Substitutions in an antibody Fv against a DUF6916 protein

The starting design is an antibody Fv modelled on the strands and adjoining loops of a DUF6916 domain-containing protein from Pseudoalteromonas.

Target: MEKYTFENLKSIEGQPLEIKSPDYQASLQISEVTYSPTNNEHWEGYIVYLKNTDTSNVPEQGNYMVSHPELGSVELFMCPNSPSEIEIIFSRKKVLNEP

Starting design: VH: QVQLPESGPRLVKPSETLSLTCSVSGESIDSYRYYWTWIRQHPGKGLEWIGNIDEDGDADYSPSLKTRLTISIDTSKNQFYLRLNSATAADTAVYYCARLNALRWLFFFNGDDRMVWGQGTTVTVSS VL: DIVMTQSPLSLPVTPGEPASISCRSSQSRRYRGFRIFVDWYLQKPGQSPQLLIYLNNMRASGVPDRFSGSGSGTYFTLKISRVEAEDVGVYYCMQDLQGKLTFGQGTKVEIK

The two are predicted to dock like this:
């Protein structure tokens, strides 16, 4: 959960994530980890892009169990952009900084 | 479990300030996950977002109401507030408070965590 | 300002038949990774709104699977595969942009 930070995900860019649901299972390579344009002092936003090489089997948008040996397992919301590109969007309100 | 009763005067005279309180029970309003939200509904009409406030007192307002609107929060009382100045008959509506979960990092939750609505309170602005 | 435009605004239905409601966002912002998410709410007569669908297609807890949401880009759809008498009320789509909410005008669904 807390291990799926931008820094940790960036450090494994190029490695696969294991993706699983009742109707879908795949190992998808991280093609890019980048900050979202919506990332600012109040909102943390970053995106993990995954490469889908089986373009005849595109996962539907929804929640999937996502796993990596170093980061562990967590349920994340995943969206297809195209048959070959899939994304996980991380967006949350930041905890207020100390003065 | 979480409940958000609205309270305040049901009748407001024109030009006076419309003031409402949302009293949060079942959890602390001092939570980093939520926006504390006001929404209203005019008679026979649709839903209109008024604004919200977070636990640190950072408020955001509908552009159409911004010049007359103040939303505030008191975490020690577990309450947040709506003040709408210079009320007119056009402000007659049902007012809802709501808890909005704007976090989407972990989606292992039910719909109750997305949005929780109060029961609503009717405010009439009339002479 | 964002406008969410629903169609139709009034939807008389026969029980057992399908129903479909659409919602379009006027949001013009585009960049890689930008995605509009829409919730759908049902307000039954005399009640507060209740969440049906969040994040375009996720059913809220306790919502029957005859309700489904879909859409991407700026166009979104709520479908009811077989309408029941308890489904009457006003349906609203909503866009949430970092806590700023915009509702559609509402679609009144009623039994013929």

Numbering is sequential along each chain. Binder residues are marked VH or VL, and unmarked residues are the target's. VH sits against Trp43, Tyr46, Phe90, Arg92 and Lys93, while VL covers Gln61, Phe77 and Cys79 and reaches Glu32, Glu85 and Glu87.

All structures and outcomes here come from computation, not measurement. Each step makes substitutions in the incumbent, the best design so far.

Claim: VH p.Tyr35His/p.Leu106Arg improves predicted binding. Agree or disagree?

Result: Disagree; it is predicted to bind worse. VH His35 keeps the tyrosine's contact with Trp43 but loses Lys93. VH Arg106 trades the leucine's packing against Met1 for glancing contacts. Either change could be responsible.

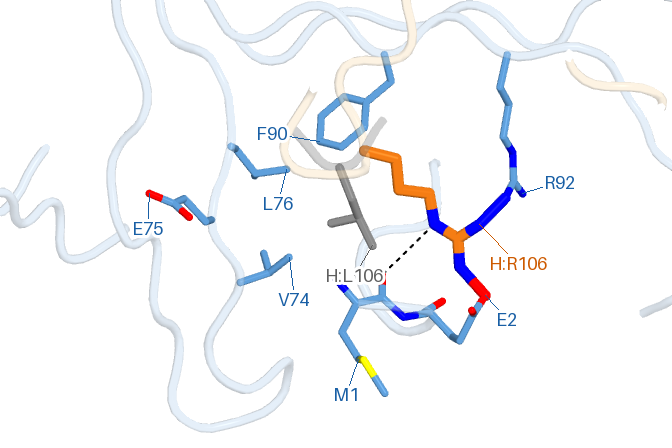
VH p.Leu106Arg near Met1, Glu2 and Glu75, with the old side chain gray, the new one orange and target residues blue. The close-ups each come from a single predicted structure, whose polar contacts are dashed; some don't hold up in repeat predictions, and the text doesn't count them.

Is the design expected to bind worse after VH p.Phe107Ala?

Result: No, it is expected to bind better and becomes the incumbent. In CDR-H3, the phenylalanine only grazes Glu75, while the alanine lightly touches Glu75, Leu76 and Phe77. Removing a bulky, little-used ring may let the loop settle against these strands.

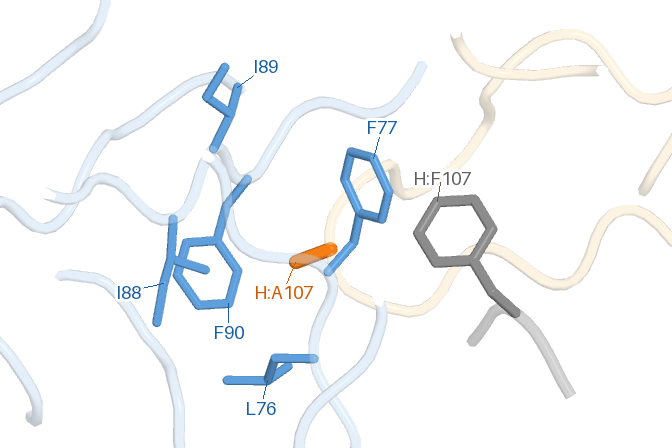
VH p.Phe107Ala near Leu76, Phe77 and Ile89, with the old binder overlaid on the new pose.

Is predicted binding lost with VH p.Leu103Gly/VL p.Asp96Asn?

Result: No, there is a large gain, and both substitutions are carried forward. VH residue 103 only skims the target before and after, and VL residue 96 has no stable contact in either form. Elsewhere, VH Trp105 gains packing against Ser91, and VH Arg33 hydrogen-bonds to the Lys94 backbone, though it also nears the like-charged Lys93. Glycine's flexibility may help CDR-H3 adjust, but neither substitution is tested alone.

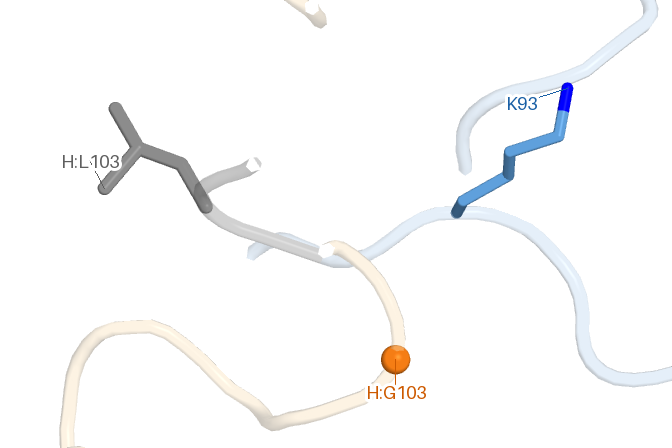
VH p.Leu103Gly near Lys93, with the old binder overlaid on the new pose.

Is complex formation favoured or disfavoured by VL p.Arg32Tyr?

Result: Strongly disfavoured in the model. The arginine forms salt bridges with Glu32 and Glu85 and rests against Tyr49. The neutral tyrosine merely brushes Thr38, suggesting that this acidic patch needs a positive partner.

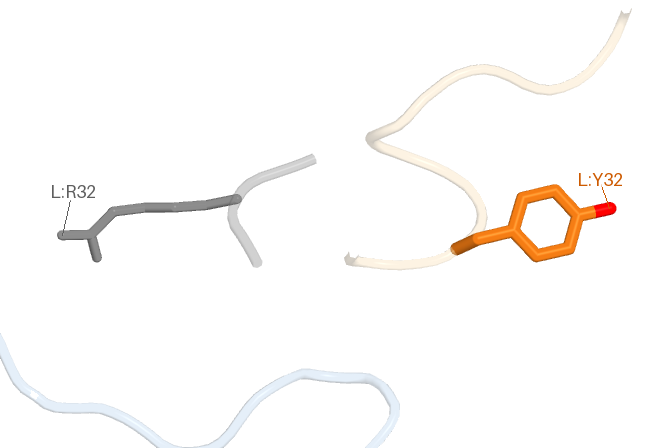
VL p.Arg32Tyr, with the old binder overlaid on the new pose.

Is VH p.Ala102Pro a gain, a loss or neutral for binding?

Result: A large predicted loss. The alanine contacts Trp43 and Lys93 and shares a backbone hydrogen bond with the latter. Proline keeps only Trp43. With a constrained ring and no amide hydrogen, it probably cannot support the same backbone pairing.

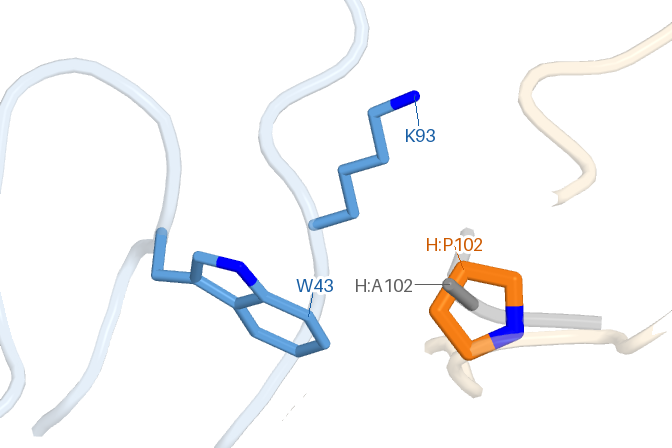
VH p.Ala102Pro beside Trp43 and Lys93.

Claim: VL p.Phe37Ile gives a better predicted binder than the incumbent. Agree or disagree?

Result: Disagree; it fares far worse. The phenylalanine lies against Phe77 and Cys79, a hydrophobic surface suited to a flat ring. The variant cannot be placed reliably on the target, so the isoleucine's contacts are unknown.

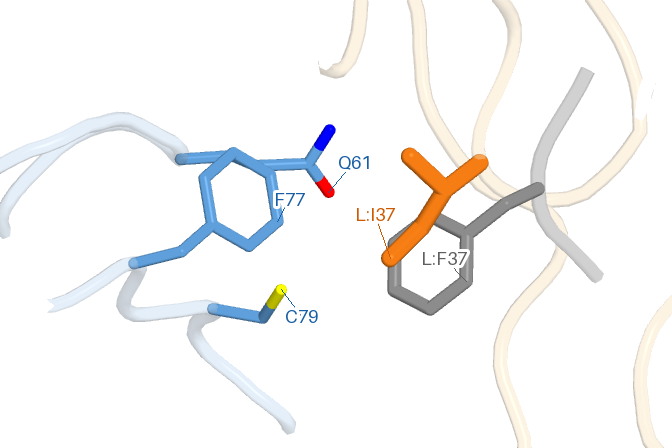
VL p.Phe37Ile with Gln61, Phe77 and Cys79.

Is the design expected to bind worse after VH p.Ala107Leu/VL p.Tyr31Arg?

Result: Yes, much worse. In the incumbent, VH Ala107 makes backbone hydrogen bonds with Phe77 and Ile89 and nestles against Phe90. Leucine loses all of this and just grazes Ser91, while VL Arg31 loosens the tyrosine's contact with Pro37. Crowding at VH 107 would fit the earlier gain from alanine, but the VL change may contribute.

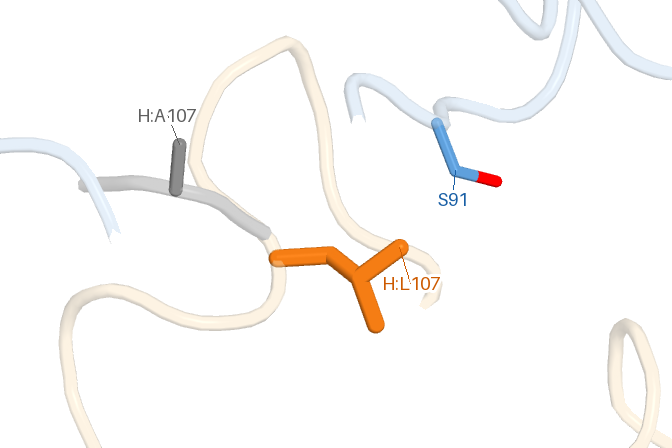
VH p.Ala107Leu near Ser91, with the old binder overlaid on the new pose.

Is binding lost with VL p.Leu55Gly/p.Asn56Leu?

Result: Yes, predicted binding declines sharply. VL Leu55 covers Phe77 and hydrogen-bonds to Gln61 through its backbone, whereas glycine hardly meets either. VL residue 56 touches Gln61 lightly in both forms. Lost hydrophobic packing is a plausible cause, though this pair cannot isolate it.

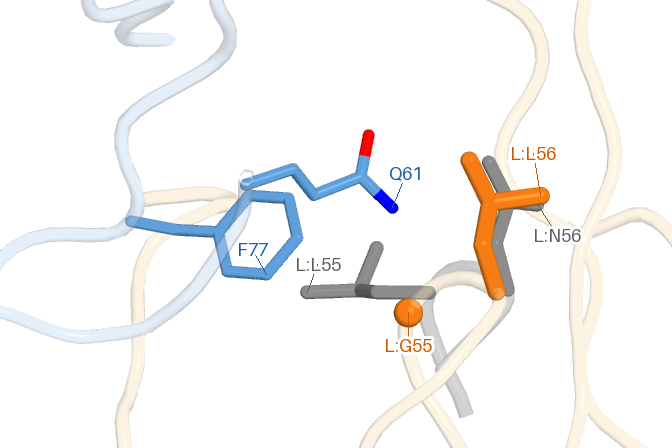
VL p.Leu55Gly/p.Asn56Leu beside Gln61 and Phe77.

Does VH p.Ser31Asn/p.Arg104Leu favour or disfavour complex formation?

Result: The model strongly disfavours it. VH residue 31 has no lasting contact either way. Where VH Arg104 skims Ser91 and Arg92, leucine packs against Ile89 and Ser91 and pairs with the Ser91 backbone. However, the hydrogen bonds from VH Ala102 to Lys93 and VH Arg33 to Lys94 disappear. The local contacts do not explain the decline.

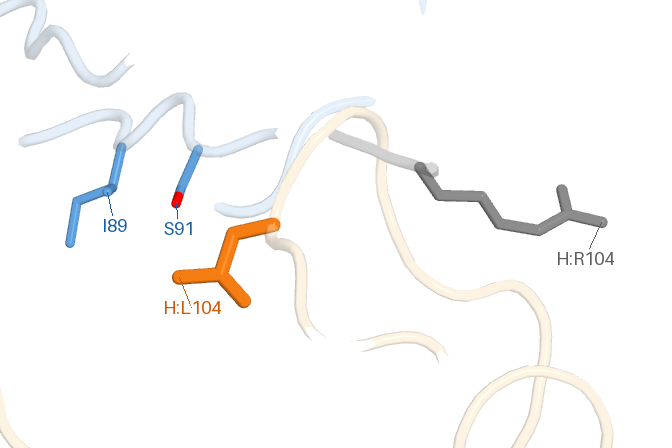
VH p.Arg104Leu near Ile89 and Ser91, with the old binder overlaid on the new pose.

Which label fits VL p.Arg35Val: gain, loss or neutral?

Result: A predicted loss. The arginine forms a salt bridge with Glu87, hydrogen-bonds to Asn81 and the Pro80 backbone, and lies along Cys79 and Ile89. Short, nonpolar valine retains only Ile89, so both reach and polarity appear useful.

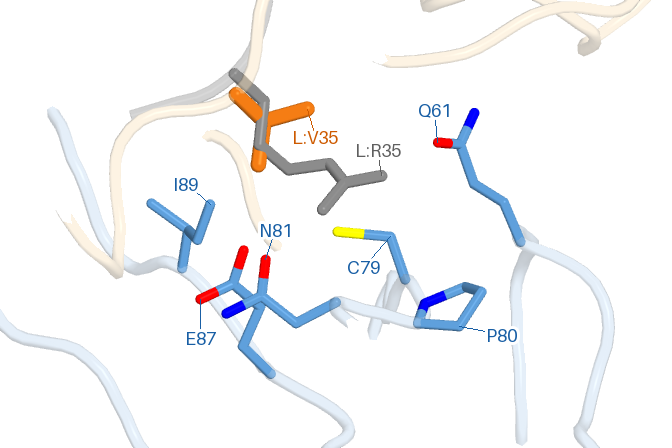
VL p.Arg35Val among Pro80, Asn81, Glu87 and Ile89.

Claim: VL p.Phe37Leu improves predicted binding. Agree or disagree?

Result: Disagree; it is predicted to bind far worse. Leucine replaces the ring's packing against Phe77 and Cys79 with faint contacts to Gln61 and Phe77. Together with the isoleucine result, this suggests that aromatic shape matters beyond hydrophobicity.

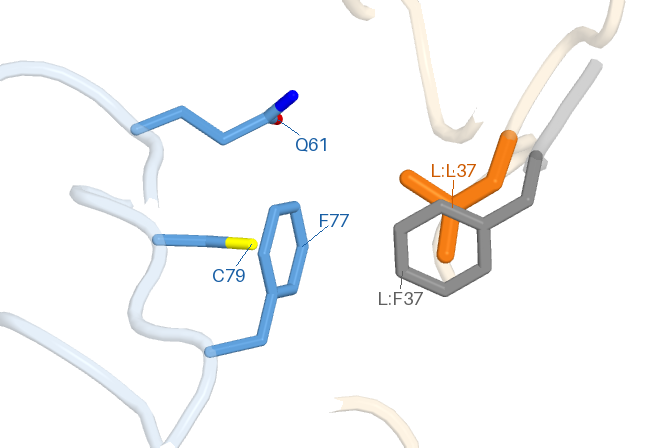
VL p.Phe37Leu beside Gln61, Phe77 and Cys79.

Is the design a worse binder after VL p.Gly33Trp?

Result: Yes, far worse by prediction. The glycine backbone hydrogen-bonds to Tyr49. Tryptophan instead leans on Pro37, and VL Arg35 loses its packing against Glu87. The bulky ring may distort CDR-L1.

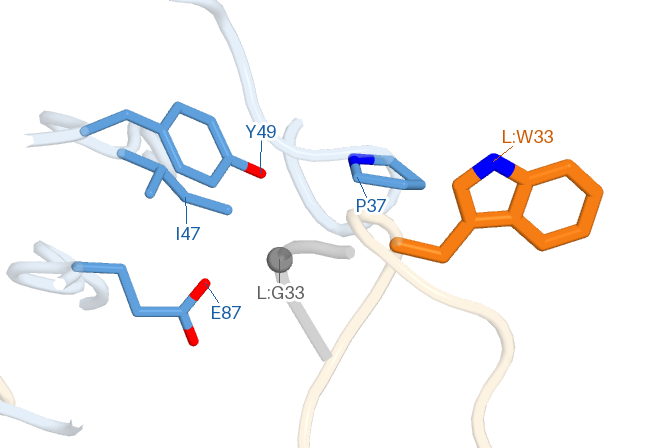
VL p.Gly33Trp near Pro37, Tyr49 and Glu87.

Is binding lost with VH p.Arg33Glu/p.Ala107Phe?

Result: Yes, computed binding falls steeply. VH Arg33 runs along Lys93 to Leu96, but glutamate finds no stable contact despite the nearby lysines. VH Phe107 presses on Phe77 and Ile89 without alanine's backbone hydrogen bonds. Either loss could explain the outcome.

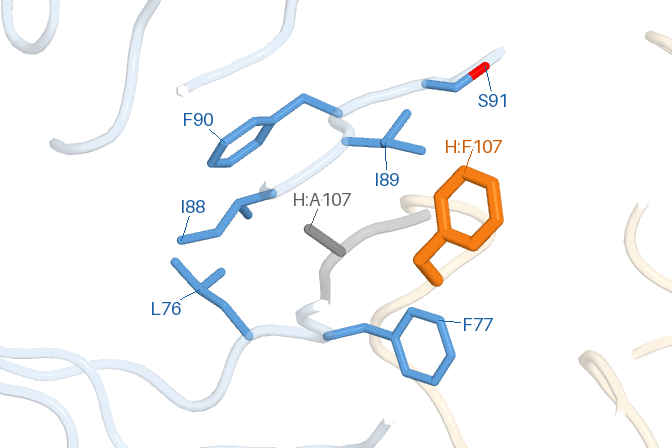
VH p.Ala107Phe among Phe77, Ile89 and Phe90.

Is complex formation favoured or disfavoured by VH p.Asp54Tyr?

Result: Strongly disfavoured, the model predicts. Tyrosine keeps the aspartate's packing against Lys93 and adds His42, but cannot form its salt bridge with Lys93. VH Tyr35 also loses a hydrogen bond to Trp43. Extra packing seems a poor exchange for charge pairing.

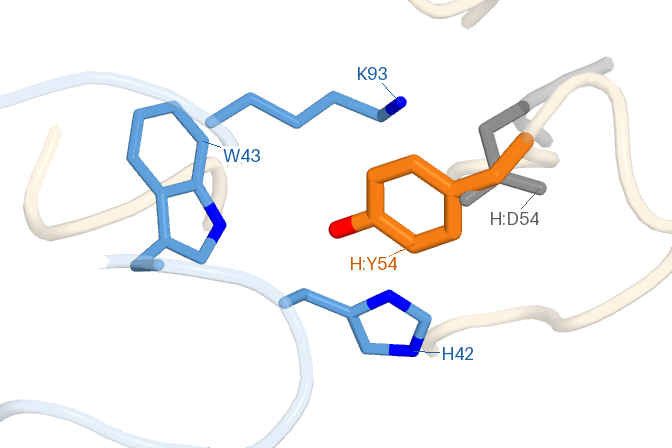
VH p.Asp54Tyr beside His42, Trp43 and Lys93.

Is VL p.Asn57Thr a gain, a loss or neutral for binding?

Result: A predicted loss. Asparagine hydrogen-bonds to both the backbone and side chain of Gln61, while threonine simply rests against it. A new bond from VL Asn56 to Gln61 apparently does not compensate.

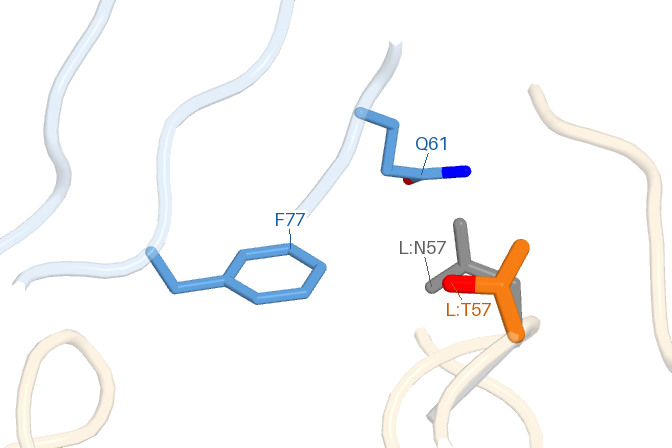
VL p.Asn57Thr near Gln61 and Phe77.

Claim: VH p.Asp58Tyr gives a better predicted binder than the incumbent. Agree or disagree?

Result: Disagree; it is about equal, and the incumbent stays. Tyrosine turns a light touch on His42 into packing. VH Glu55 gains a salt bridge with Lys93, while VH Arg33 loses its bond to Lys94. These changes may offset one another or matter little.

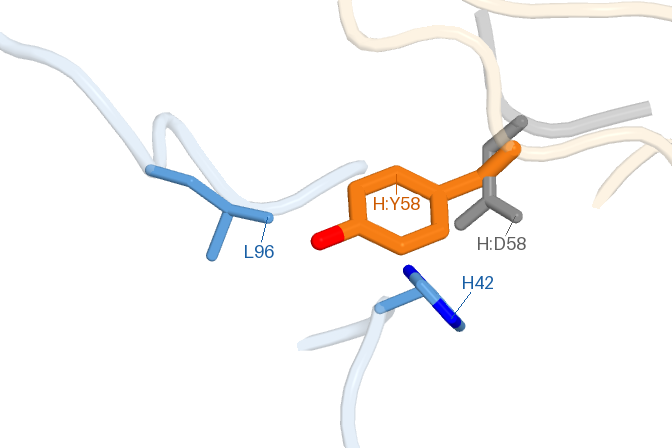
VH p.Asp58Tyr near His42 and Leu96.

Is the design expected to bind worse after VH p.Tyr35Asp/VL p.Arg32Ile?

Result: Yes, far worse. The substitutions remove the ring that meets Trp43 and Lys93 and the charge that pairs with Glu32 and Glu85. No trustworthy pose emerges, leaving the new contacts and each substitution's share unknown.

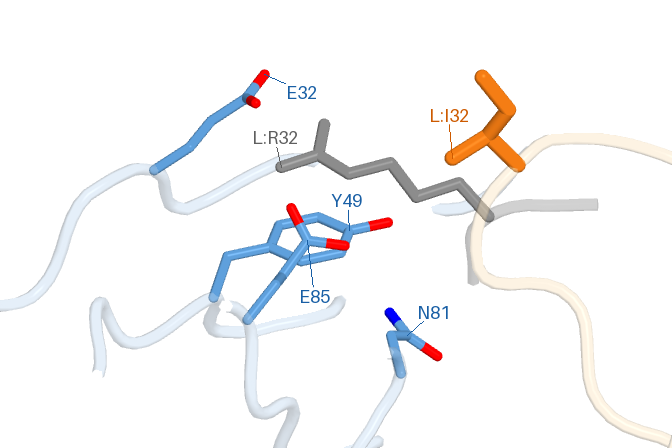
VL p.Arg32Ile with Glu32, Tyr49 and Glu85.

Is binding lost with VH p.Trp105Phe?

Result: Yes, predicted binding declines. Phenylalanine keeps the tryptophan's partners, Glu44, Tyr46 and Phe90 to Arg92, and adds Glu2, so these contacts offer no clear explanation. The smaller ring may fill the site less well or shift the binder, since VH Ala102 loses Trp43 and VL Gln98 loses its bond to Thr38.

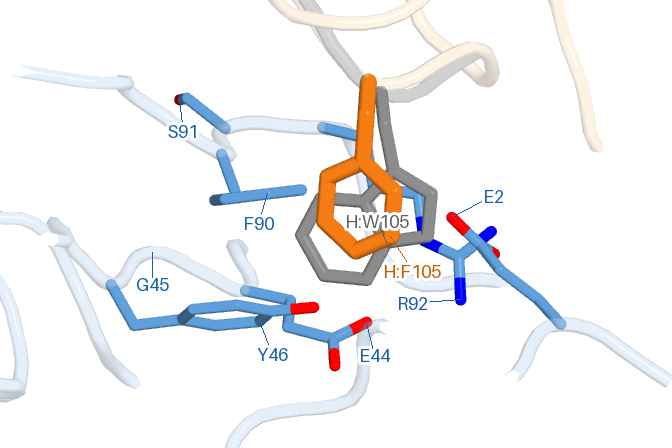
VH p.Trp105Phe among Glu44, Tyr46, Phe90 and Arg92.

The best design overall carries VH p.Leu103Gly/VH p.Phe107Ala/VL p.Asp96Asn. It has a confidently modelled interface and is predicted to bind far better than the start.

Final design: VH: QVQLPESGPRLVKPSETLSLTCSVSGESIDSYRYYWTWIRQHPGKGLEWIGNIDEDGDADYSPSLKTRLTISIDTSKNQFYLRLNSATAADTAVYYCARLNAGRWLAFFNGDDRMVWGQGTTVTVSS VL: DIVMTQSPLSLPVTPGEPASISCRSSQSRRYRGFRIFVDWYLQKPGQSPQLLIYLNNMRASGVPDRFSGSGSGTYFTLKISRVEAEDVGVYYCMQNLQGKLTFGQGTKVEIK

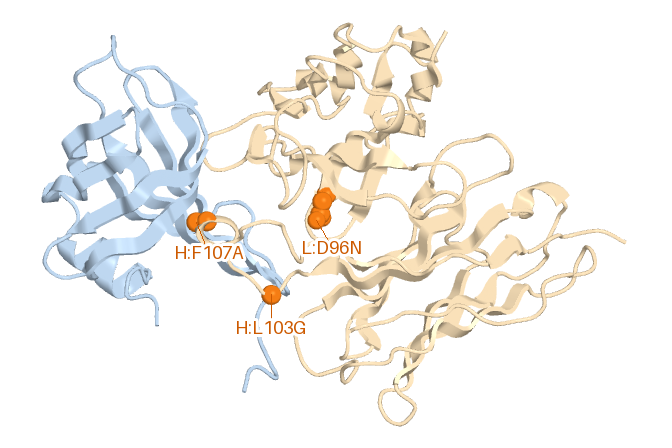
The final complex, with the target pale blue, the binder pale orange and side chains that differ from the start as orange spheres.

Against this target, the predictions favour a CDR-H3 that pairs its backbone with the target's strands through VH Ala102, Leu106 and Ala107, with a large ring at VH 105. Alanine is the preferred residue of those tried at VH 107, while VH Gly103 and VL Asn96 are supported only as a pair.

Around that loop, they favour complementary charges: VH Asp54 for Lys93, VL Arg32 for Glu32 and Glu85, and VL Arg35 for Glu87. They also favour an aromatic ring at VL 37, glycine at VL 33 and an amide at VL 57. VH Tyr35 and VL Leu55 look worth keeping, though that evidence comes from paired substitutions. They argue against bulk at VH 107 or VL 33, proline at VH 102, aliphatic replacements for VL Phe37, and trading salt bridges or backbone hydrogen bonds for extra packing.